# Antibody substitutions against an Actinomycetes transcriptional regulator

Target, a transcriptional regulator from Actinomycetes (possibly one domain of it): MASARQISGPCQAWPEDGAFIREVLDRIGDKWTVLVVSTLSAGVLRYSDLQASIPGISQRMLTQTLKHLERDGLISRTAYAEVPPRVEYELTDLGRSLLEAVSAMADWAATHHREIAGNRAVSERTGVGRGRASAGAARE

Starting antibody Fv, numbered sequentially along each chain: VH: EVQLLESGGGLVQPGGSLRLSCAASGFTFSEFIMHWVRQAPGKGLEWVSSILNAGTRSYYNYKVKGRFTISRDNSKNTLYLQMNSLRAEDTAVYYCARADFIYLDIWGQGTMVTVSS VL: DIQMTQSPSSVSASVGDRVTITCRASQGIYKLLAWYQQKPGKAPKLLIYAASRLQSGVPSRFSGSGSGTDFTLTISSLQPEDFATYYCQQVFKRPGTFGQGTRLEIK

In silico complex, binder last:
Amino acid sequence: MASARQISGPCQAWPEDGAFIREVLDRIGDKWTVLVVSTLSAGVLRYSDLQASIPGISQRMLTQTLKHLERDGLISRTAYAEVPPRVEYELTDLGRSLLEAVSAMADWAATHHREIAGNRAVSERTGVGRGRASAGAARE
Amino acid sequence: EVQLLESGGGLVQPGGSLRLSCAASGFTFSEFIMHWVRQAPGKGLEWVSSILNAGTRSYYNYKVKGRFTISRDNSKNTLYLQMNSLRAEDTAVYYCARADFIYLDIWGQGTMVTVSS
Amino acid sequence: DIQMTQSPSSVSASVGDRVTITCRASQGIYKLLAWYQQKPGKAPKLLIYAASRLQSGVPSRFSGSGSGTDFTLTISSLQPEDFATYYCQQVFKRPGTFGQGTRLEIK
Repeated sequence: MASARQISGPCQAWPEDGAFIREVLDRIGDKWTVLVVSTLSAGVLRYSDLQASIPGISQRMLTQTLKHLERDGLISRTAYAEVPPRVEYELTDLGRSLLEAVSAMADWAATHHREIAGNRAVSERTGVGRGRASAGAARE
Repeated sequence: EVQLLESGGGLVQPGGSLRLSCAASGFTFSEFIMHWVRQAPGKGLEWVSSILNAGTRSYYNYKVKGRFTISRDNSKNTLYLQMNSLRAEDTAVYYCARADFIYLDIWGQGTMVTVSS
Repeated sequence: DIQMTQSPSSVSASVGDRVTITCRASQGIYKLLAWYQQKPGKAPKLLIYAASRLQSGVPSRFSGSGSGTDFTLTISSLQPEDFATYYCQQVFKRPGTFGQGTRLEIK
């Protein structure tokens, strides 16, 4: 029913801000961003604490992620004049408000991960998803 | 099944020390941030301390900072709370709790600490 | 610290009743709020997280709502096992403070 397709997405509700909203969504949808924000929910951390707490994150990815989060006002960085210098990171109030969204995404993933894994196994056996065998594969 | 079991509570005089333990089973302990929460008799719940999954960083309630030390041994699936310079107001049941993200989804049965002369 | 104030302090109700418990935060916490059930002599049990999301294994008669500073826990039709003390907790800022509790008693 065509009338059921309402404009409800944030880009459509604020069309003049749509490109900016999409950029924000790209940032918060990144897995390294989610993991860094989640880890900082525990409290104030140093760079080495973050790297130790996030398996598989490279120094390049952690540095890039922290830079983007700081630019967007989701974390604050404090440098203390010590020898050697001590640098700490923590979530801002805005960054803490993102924890609600992180929780919702994690819940969805935890609820559906088996179905998704099953769908991927089917796709890999049939070649569906690259656009070349979808009709034929669906019959098998 | 997922379980947390505290031990080490008891009666101690003011200024004394106790070490609480929390044995974890049924889940990958090293993947979870762990907490201590206490409840004075007839009172509500109060957060005490938390420790990162790798044990590299710990956080404390202002009321216990400098007197209590949270630690964990991931090879033994055990959480600890070393309590020093105990005061009467520390009298409570002490619970260990697992954080699923930021929410405390699994709690132990608690162990009672009584600080009294 | 963010203060969490629950009301009422106690409620007397009968099996089958609809009960509503409220929790107010001293500042906005978005939806970063949990509800716990605690029976005498037992540990708290997580019921609801993110203000409105049901923890696995919790009966659907429990529901939560609210955002900002004002939150509610509702039990749509009380069962005998629901008589307990209920706590809210904000998880927006450390320390994650709890409300003082609401005791739900059998009438």

All structures and binding outcomes here are computed predictions, untested by experiment.

## CDR-H2 and the light-chain loops

Round 1. Do heavy-chain Tyr59→Val and light-chain Arg53→Lys cost us anything in binding?

Result: Yes, predicted binding falls sharply. Tyr59, in CDR-H2, lies against target Ala42 and Gly43 and hydrogen-bonds to the Val44 backbone. The variant cannot be placed reliably on the target. Valine's short, nonpolar side chain may be responsible, but the substitutions are not tested separately. The starting design remains the current lead.

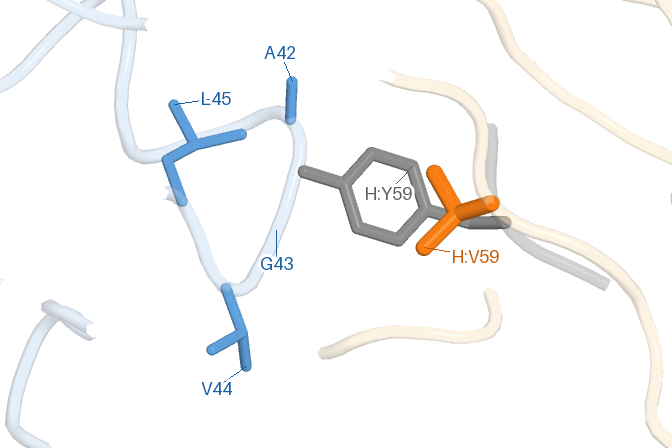
Heavy-chain Tyr59→Val, with the old side chain gray, the new one orange, and target Ala42, Gly43, Val44 and Leu45 blue. Throughout, dashed lines are the polar contacts of just the one model drawn; the text counts only contacts that most of the models share.

Round 2. What do you predict for target engagement after heavy-chain Leu52→Val and light-chain Arg94→Gln?

Result: Stronger engagement is predicted. Leu52 rests on target Leu45 and Arg94 hydrogen-bonds to the target Ala42 backbone, whereas their replacements only graze the surface. However, heavy-chain Ile33 now meets target Ala42, and heavy-chain Ala54 meets target Ala52. Smaller side chains may let these neighbours settle closer. Both substitutions enter the current lead.

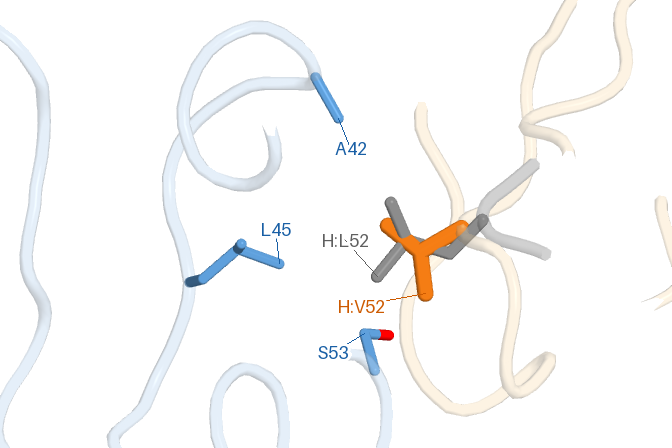
Heavy-chain Leu52→Val beside target Ala42, Leu45 and Ser53.

Round 3. How would you describe the impact of heavy-chain Tyr59→Ile and light-chain Phe92→Trp on binding?

Result: Strongly negative, by prediction. Tyr59 covers target Ala42 through Val44, while Phe92, in CDR-L3, sits against target Asp93 and Arg96. No dependable binding arrangement emerges for the variant. Losing tyrosine's hydrogen bond, adding tryptophan's bulk, or both could explain this.

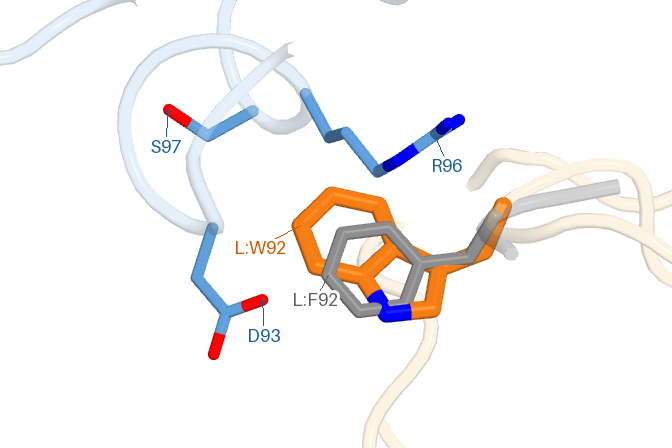
Light-chain Phe92→Trp beside target Asp93, Arg96 and Ser97.

Round 4. Is there a binding cost to light-chain Tyr30→Asp and Lys31→Asp?

Result: Yes, a large predicted loss. In CDR-L1, Tyr30 contacts target Ser97 and Lys31 contacts target Glu100. The variant has no trustworthy modelled fit, plausibly because the aspartates bring negative charge toward the acidic Glu100.

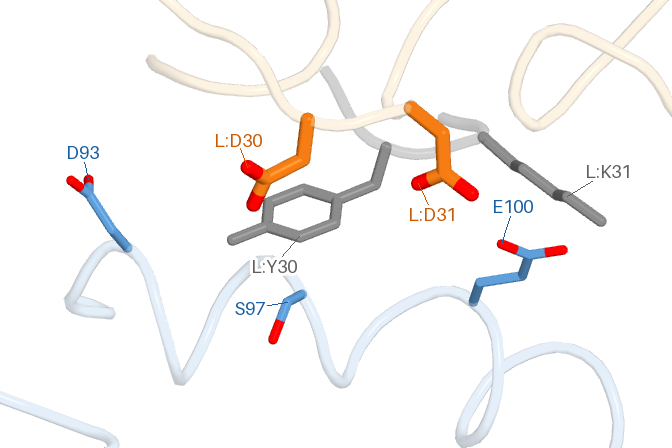
Light-chain Tyr30→Asp and Lys31→Asp with target Asp93, Ser97 and Glu100.

Round 5. What consequence for engagement do you expect from light-chain Phe92→Leu?

Result: Weaker predicted engagement. Leucine keeps the contacts with target Asp93 and Arg96, including the hydrogen bond from its own backbone to Arg96. Elsewhere, heavy-chain Asn53 gains contact with target Ser53, while heavy-chain Tyr59 loses its packing against target Val44. The contacts do not clearly explain the decline, though a flat ring may suit this surface better.

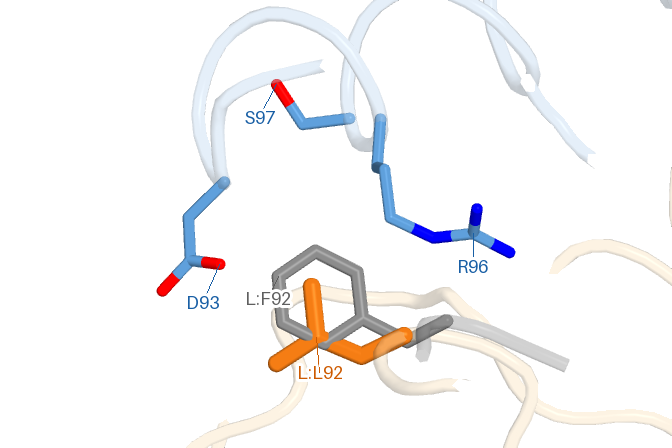
Light-chain Phe92→Leu beside target Asp93, Arg96 and Ser97.

## CDR-H3 and the surrounding loops

Round 6. What is the impact of heavy-chain Ile102→Leu on binding?

Result: Negligible, as modelled. Ile102, in CDR-H3, only brushes target Ser41 and Leu99. Leucine sits more firmly against Leu99, but this exchange of similar hydrophobic residues brings no clear advantage. The current lead keeps isoleucine.

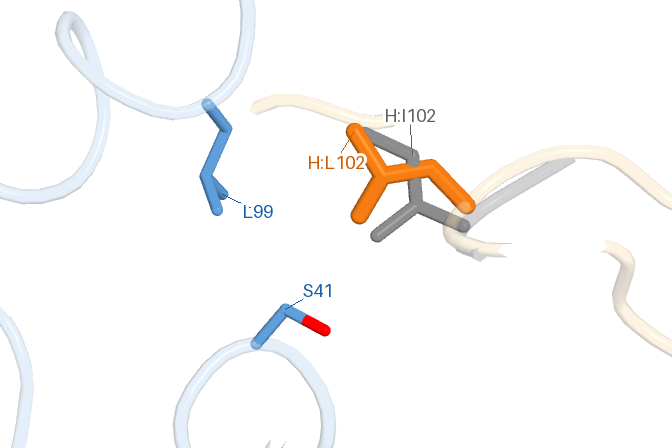
Heavy-chain Ile102→Leu with target Ser41 and Leu99.

Round 7. Do heavy-chain Tyr59→Leu and light-chain Leu32→Thr cost us any binding?

Result: Yes, predicted binding drops steeply, leaving the antibody's placement uncertain. Leucine cannot reproduce Tyr59's hydrogen bond to target Val44. Threonine offers less hydrophobic surface where Leu32 meets target Leu99 and Glu100. Either change could contribute.

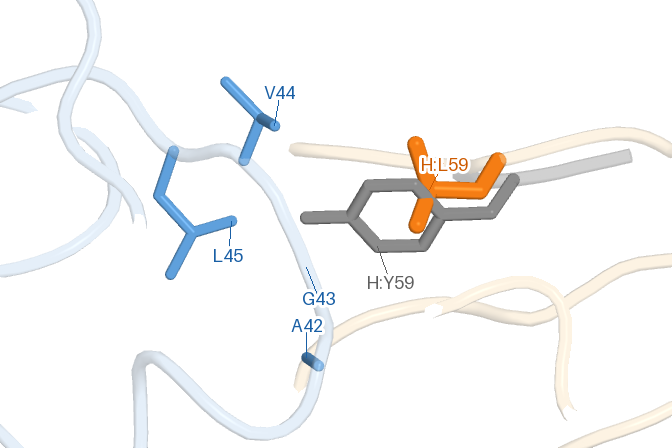
Heavy-chain Tyr59→Leu beside target Ala42 through Leu45.

Round 8. Can you predict how heavy-chain Tyr59→Asn and light-chain Tyr30→Arg affect engagement?

Result: Much weaker engagement is expected, with no reliable complex to inspect. The substitutions remove aromatic rings from both the target's Ala42 to Val44 stretch and its Ser97. Asparagine can form hydrogen bonds but probably lacks tyrosine's reach, although its effect is not isolated.

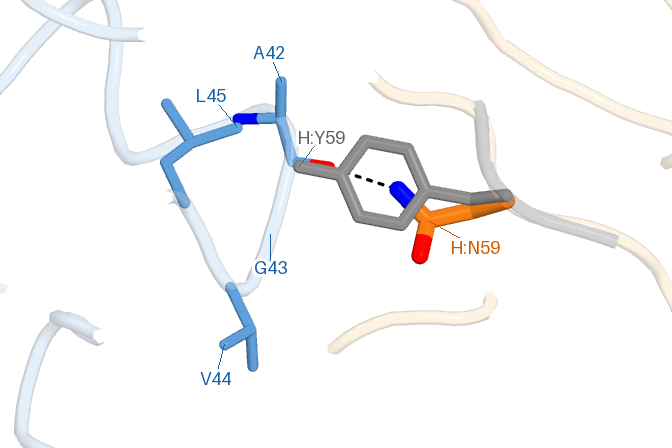
Heavy-chain Tyr59→Asn beside target Ala42 through Leu45.

Round 9. How would you describe the effect of heavy-chain Phe101→Ser and light-chain Phe92→His?

Result: Very negative for predicted binding. Phe101 nestles against target Ser38, Leu99, Val102 and Ser103, and Phe92 against target Asp93 and Arg96. The variant finds no convincing fit. Both replacements are more polar, so lost hydrophobic packing is a reasonable inference.

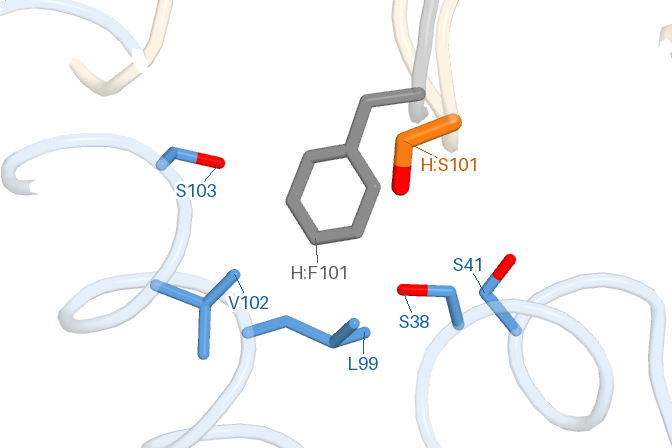
Heavy-chain Phe101→Ser among target Ser38, Ser41, Leu99, Val102 and Ser103.

## CDR-H1, CDR-L3 and their neighbours

Round 10. Does heavy-chain Ile33→Asn cost us anything in binding?

Result: No, it gains predicted binding. Ile33, in CDR-H1, presses against target Ala42, which asparagine only skims. The benefit appears indirect: heavy-chain Asn53 now lies against target Ser53 and hydrogen-bonds to its side chain and backbone. Heavy-chain Arg57 also no longer sits near the positive charge of target Arg46. Asn33 joins the current lead.

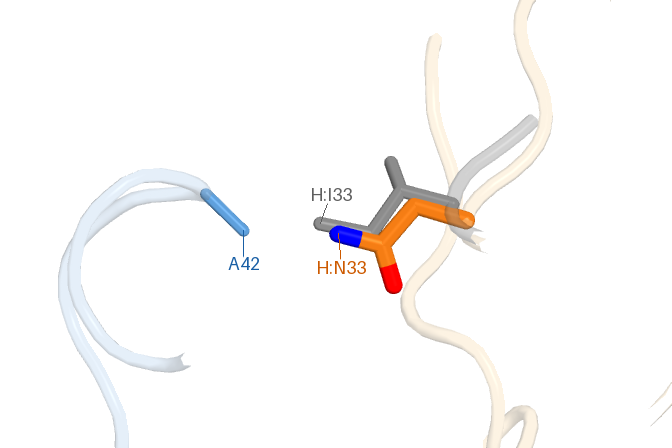
Heavy-chain Ile33→Asn beside target Ala42.

Round 11. What do you predict for engagement after light-chain Lys93→Trp?

Result: Far weaker predicted engagement. Lys93 forms a salt bridge with target Asp93, and with tryptophan the antibody has no well-defined position. This lone substitution shows that the site matters, probably through its charge, though the added bulk may also hurt.

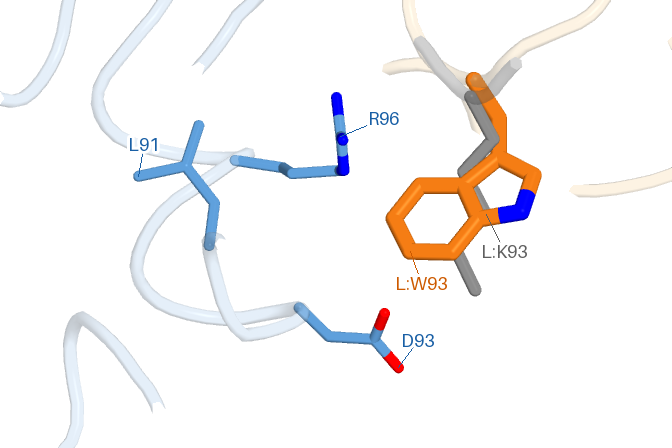
Light-chain Lys93→Trp with target Leu91, Asp93 and Arg96.

Round 12. What impact do light-chain Ala50→Tyr and Gln94→Glu have on binding?

Result: A negative one, as computed. Ala50 has no consistent target contact, whereas Tyr50 reaches target Glu100, Ser103 and Ala104, and heavy-chain Tyr103 gains a hydrogen bond to Ser103. However, light-chain Lys31 and Arg53 lose their packing against Glu100 and Ala104, respectively. Glu94 also lacks the hydrogen bond that Gln94 makes to the target Ala42 backbone in the current lead. The new contacts apparently do not repay these losses.

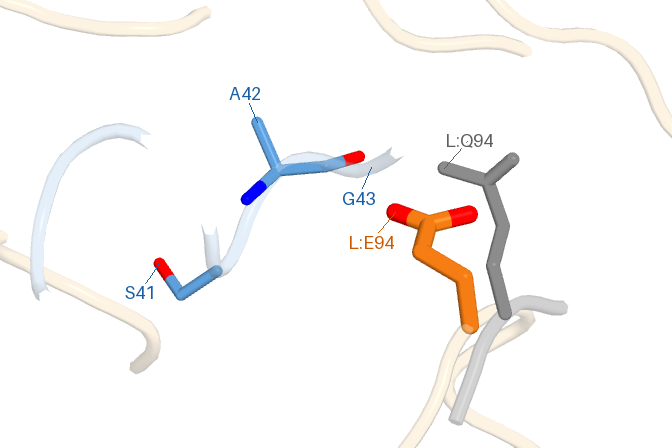
Light-chain Gln94→Glu beside target Ser41, Ala42 and Gly43.

Round 13. Is any binding lost with heavy-chain Ala54→Phe and light-chain Lys93→Glu?

Result: Yes, a great deal is predicted to go, and no credible bound arrangement remains. Glutamate puts a like charge where Lys93 pairs with target Asp93. Phenylalanine may also crowd the spot where Ala54 meets target Ala52, but the effects cannot be separated.

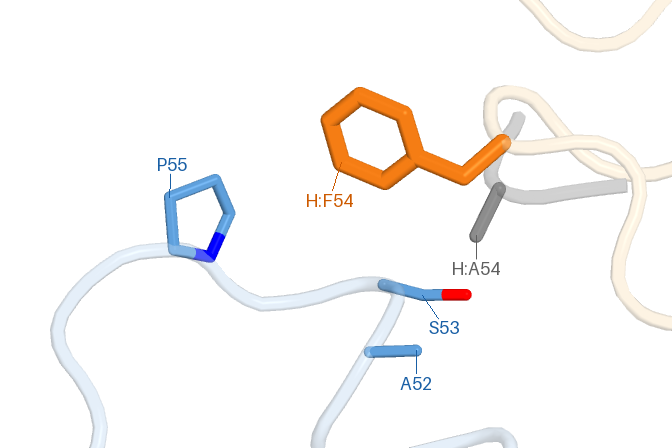
Heavy-chain Ala54→Phe beside target Ala52, Ser53 and Pro55.

## Along the target helix from Asp93 to Asp107

Round 14. What consequence for engagement do you expect from light-chain Tyr30→Lys and Phe92→Asp?

Result: Weaker engagement is predicted. Lys30 retains the contact with target Ser97 and adds a salt bridge to target Asp93. Asp92 forms a salt bridge with target Arg96, but gives up the ring's packing and sits near the negative Asp93. Light-chain Leu32 also loses target Leu99. Repulsion and lost packing seem to outweigh the new charge pairs.

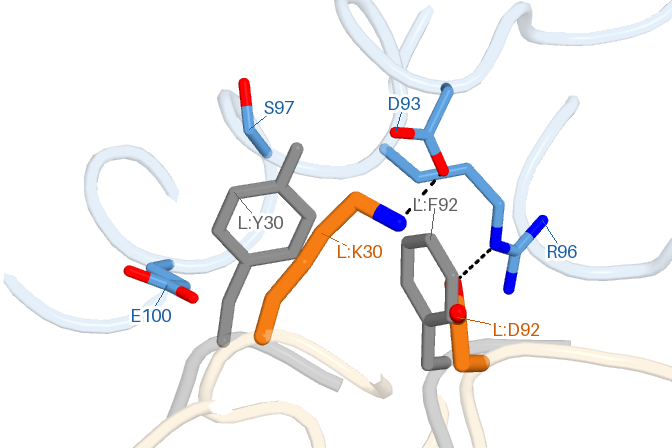
Light-chain Tyr30→Lys and Phe92→Asp with target Asp93, Arg96, Ser97 and Glu100.

Round 15. How would you describe the impact of heavy-chain Phe101→Leu and Ile102→Val?

Result: Positive for predicted binding. Leu101 keeps target Ser38 and Leu99 while releasing target Val102 and Ser103. The new valine rests against target Ser41, which isoleucine hardly reaches. Light-chain Leu32 now contacts target Arg96, and the light-chain Val91 backbone hydrogen-bonds to it. A slimmer, still hydrophobic CDR-H3 may let the light chain seat better. The pair enters the current lead.

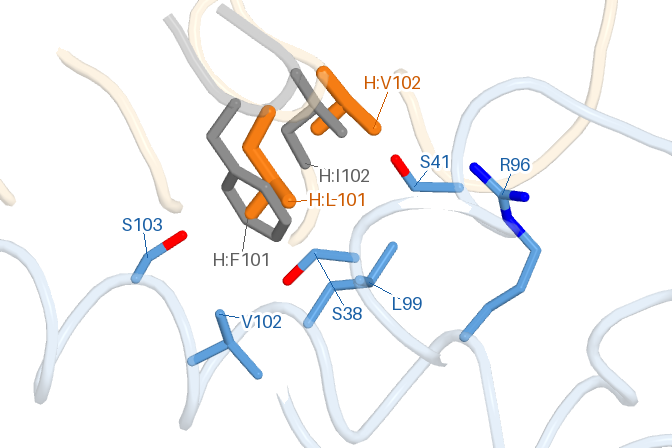
Heavy-chain Phe101→Leu and Ile102→Val among target Ser38, Ser41, Arg96, Leu99, Val102 and Ser103.

Round 16. Do light-chain Arg53→Gly and Lys93→Tyr cost us anything in binding?

Result: Yes, the predicted loss is large. Arg53 lies against target Ala104 and forms a salt bridge with Asp107, whereas glycine makes no lasting contact. Tyr93 only grazes target Asp93 and Arg96, without lysine's salt bridge. Losing these charge pairs is the likely cause, and the current lead stands.

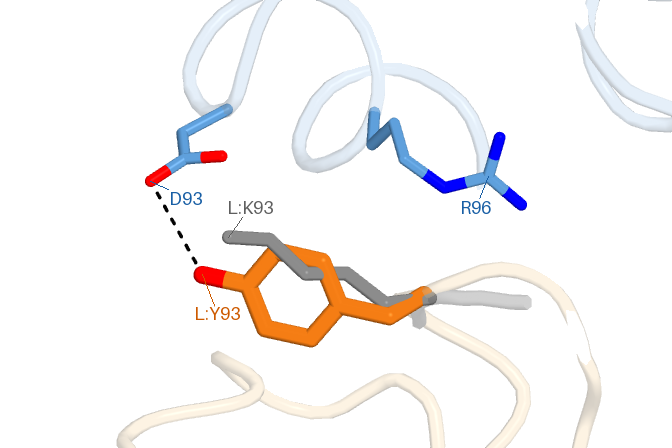
Light-chain Lys93→Tyr beside target Asp93 and Arg96.

## The whole interface

The best design comes from round 15 and is predicted to bind far better than the start. It carries heavy-chain Ile33→Asn, Leu52→Val, Phe101→Leu and Ile102→Val, plus light-chain Arg94→Gln.

Final sequence: VH: EVQLLESGGGLVQPGGSLRLSCAASGFTFSEFNMHWVRQAPGKGLEWVSSIVNAGTRSYYNYKVKGRFTISRDNSKNTLYLQMNSLRAEDTAVYYCARADLVYLDIWGQGTMVTVSS VL: DIQMTQSPSSVSASVGDRVTITCRASQGIYKLLAWYQQKPGKAPKLLIYAASRLQSGVPSRFSGSGSGTDFTLTISSLQPEDFATYYCQQVFKQPGTFGQGTRLEIK

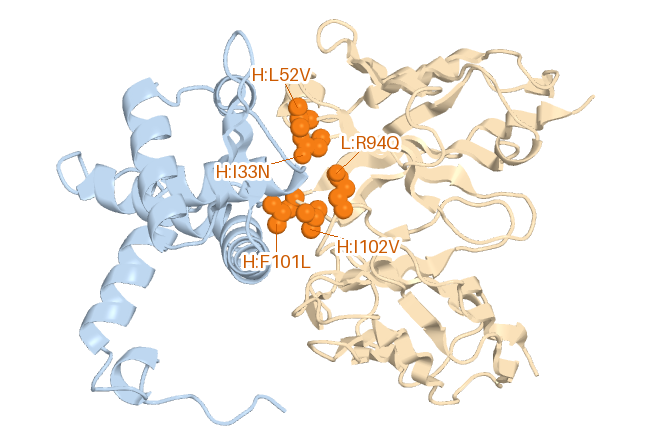
The final complex, with the target pale blue, the binder pale orange and side chains that differ from the start as orange spheres.

On the heavy chain, the predictions favor keeping Tyr59 against target Ala42 through Val44, although every replacement there comes with another substitution. Nearby, heavy-chain Asn53, Thr56 and Arg57 supply polar partners for target Ser53, Asp49 and Glu88, respectively. Modest hydrophobic side chains suit heavy-chain positions 52, 101 and 102, and asparagine suits position 33. Each improvement accompanies new contacts by unchanged residues.

On the light chain, the predictions favor phenylalanine at 92 against target Asp93 and Arg96, a positive Lys93 facing target Asp93, and, on evidence from paired substitutions, Arg53 facing target Asp107 and a neutral glutamine at 94. They argue against acidic residues in CDR-L1 or CDR-L3, against swapping hydrophobic packing for small polar groups at heavy-chain 101 or light-chain 32, and against adding contacts at the expense of established ones.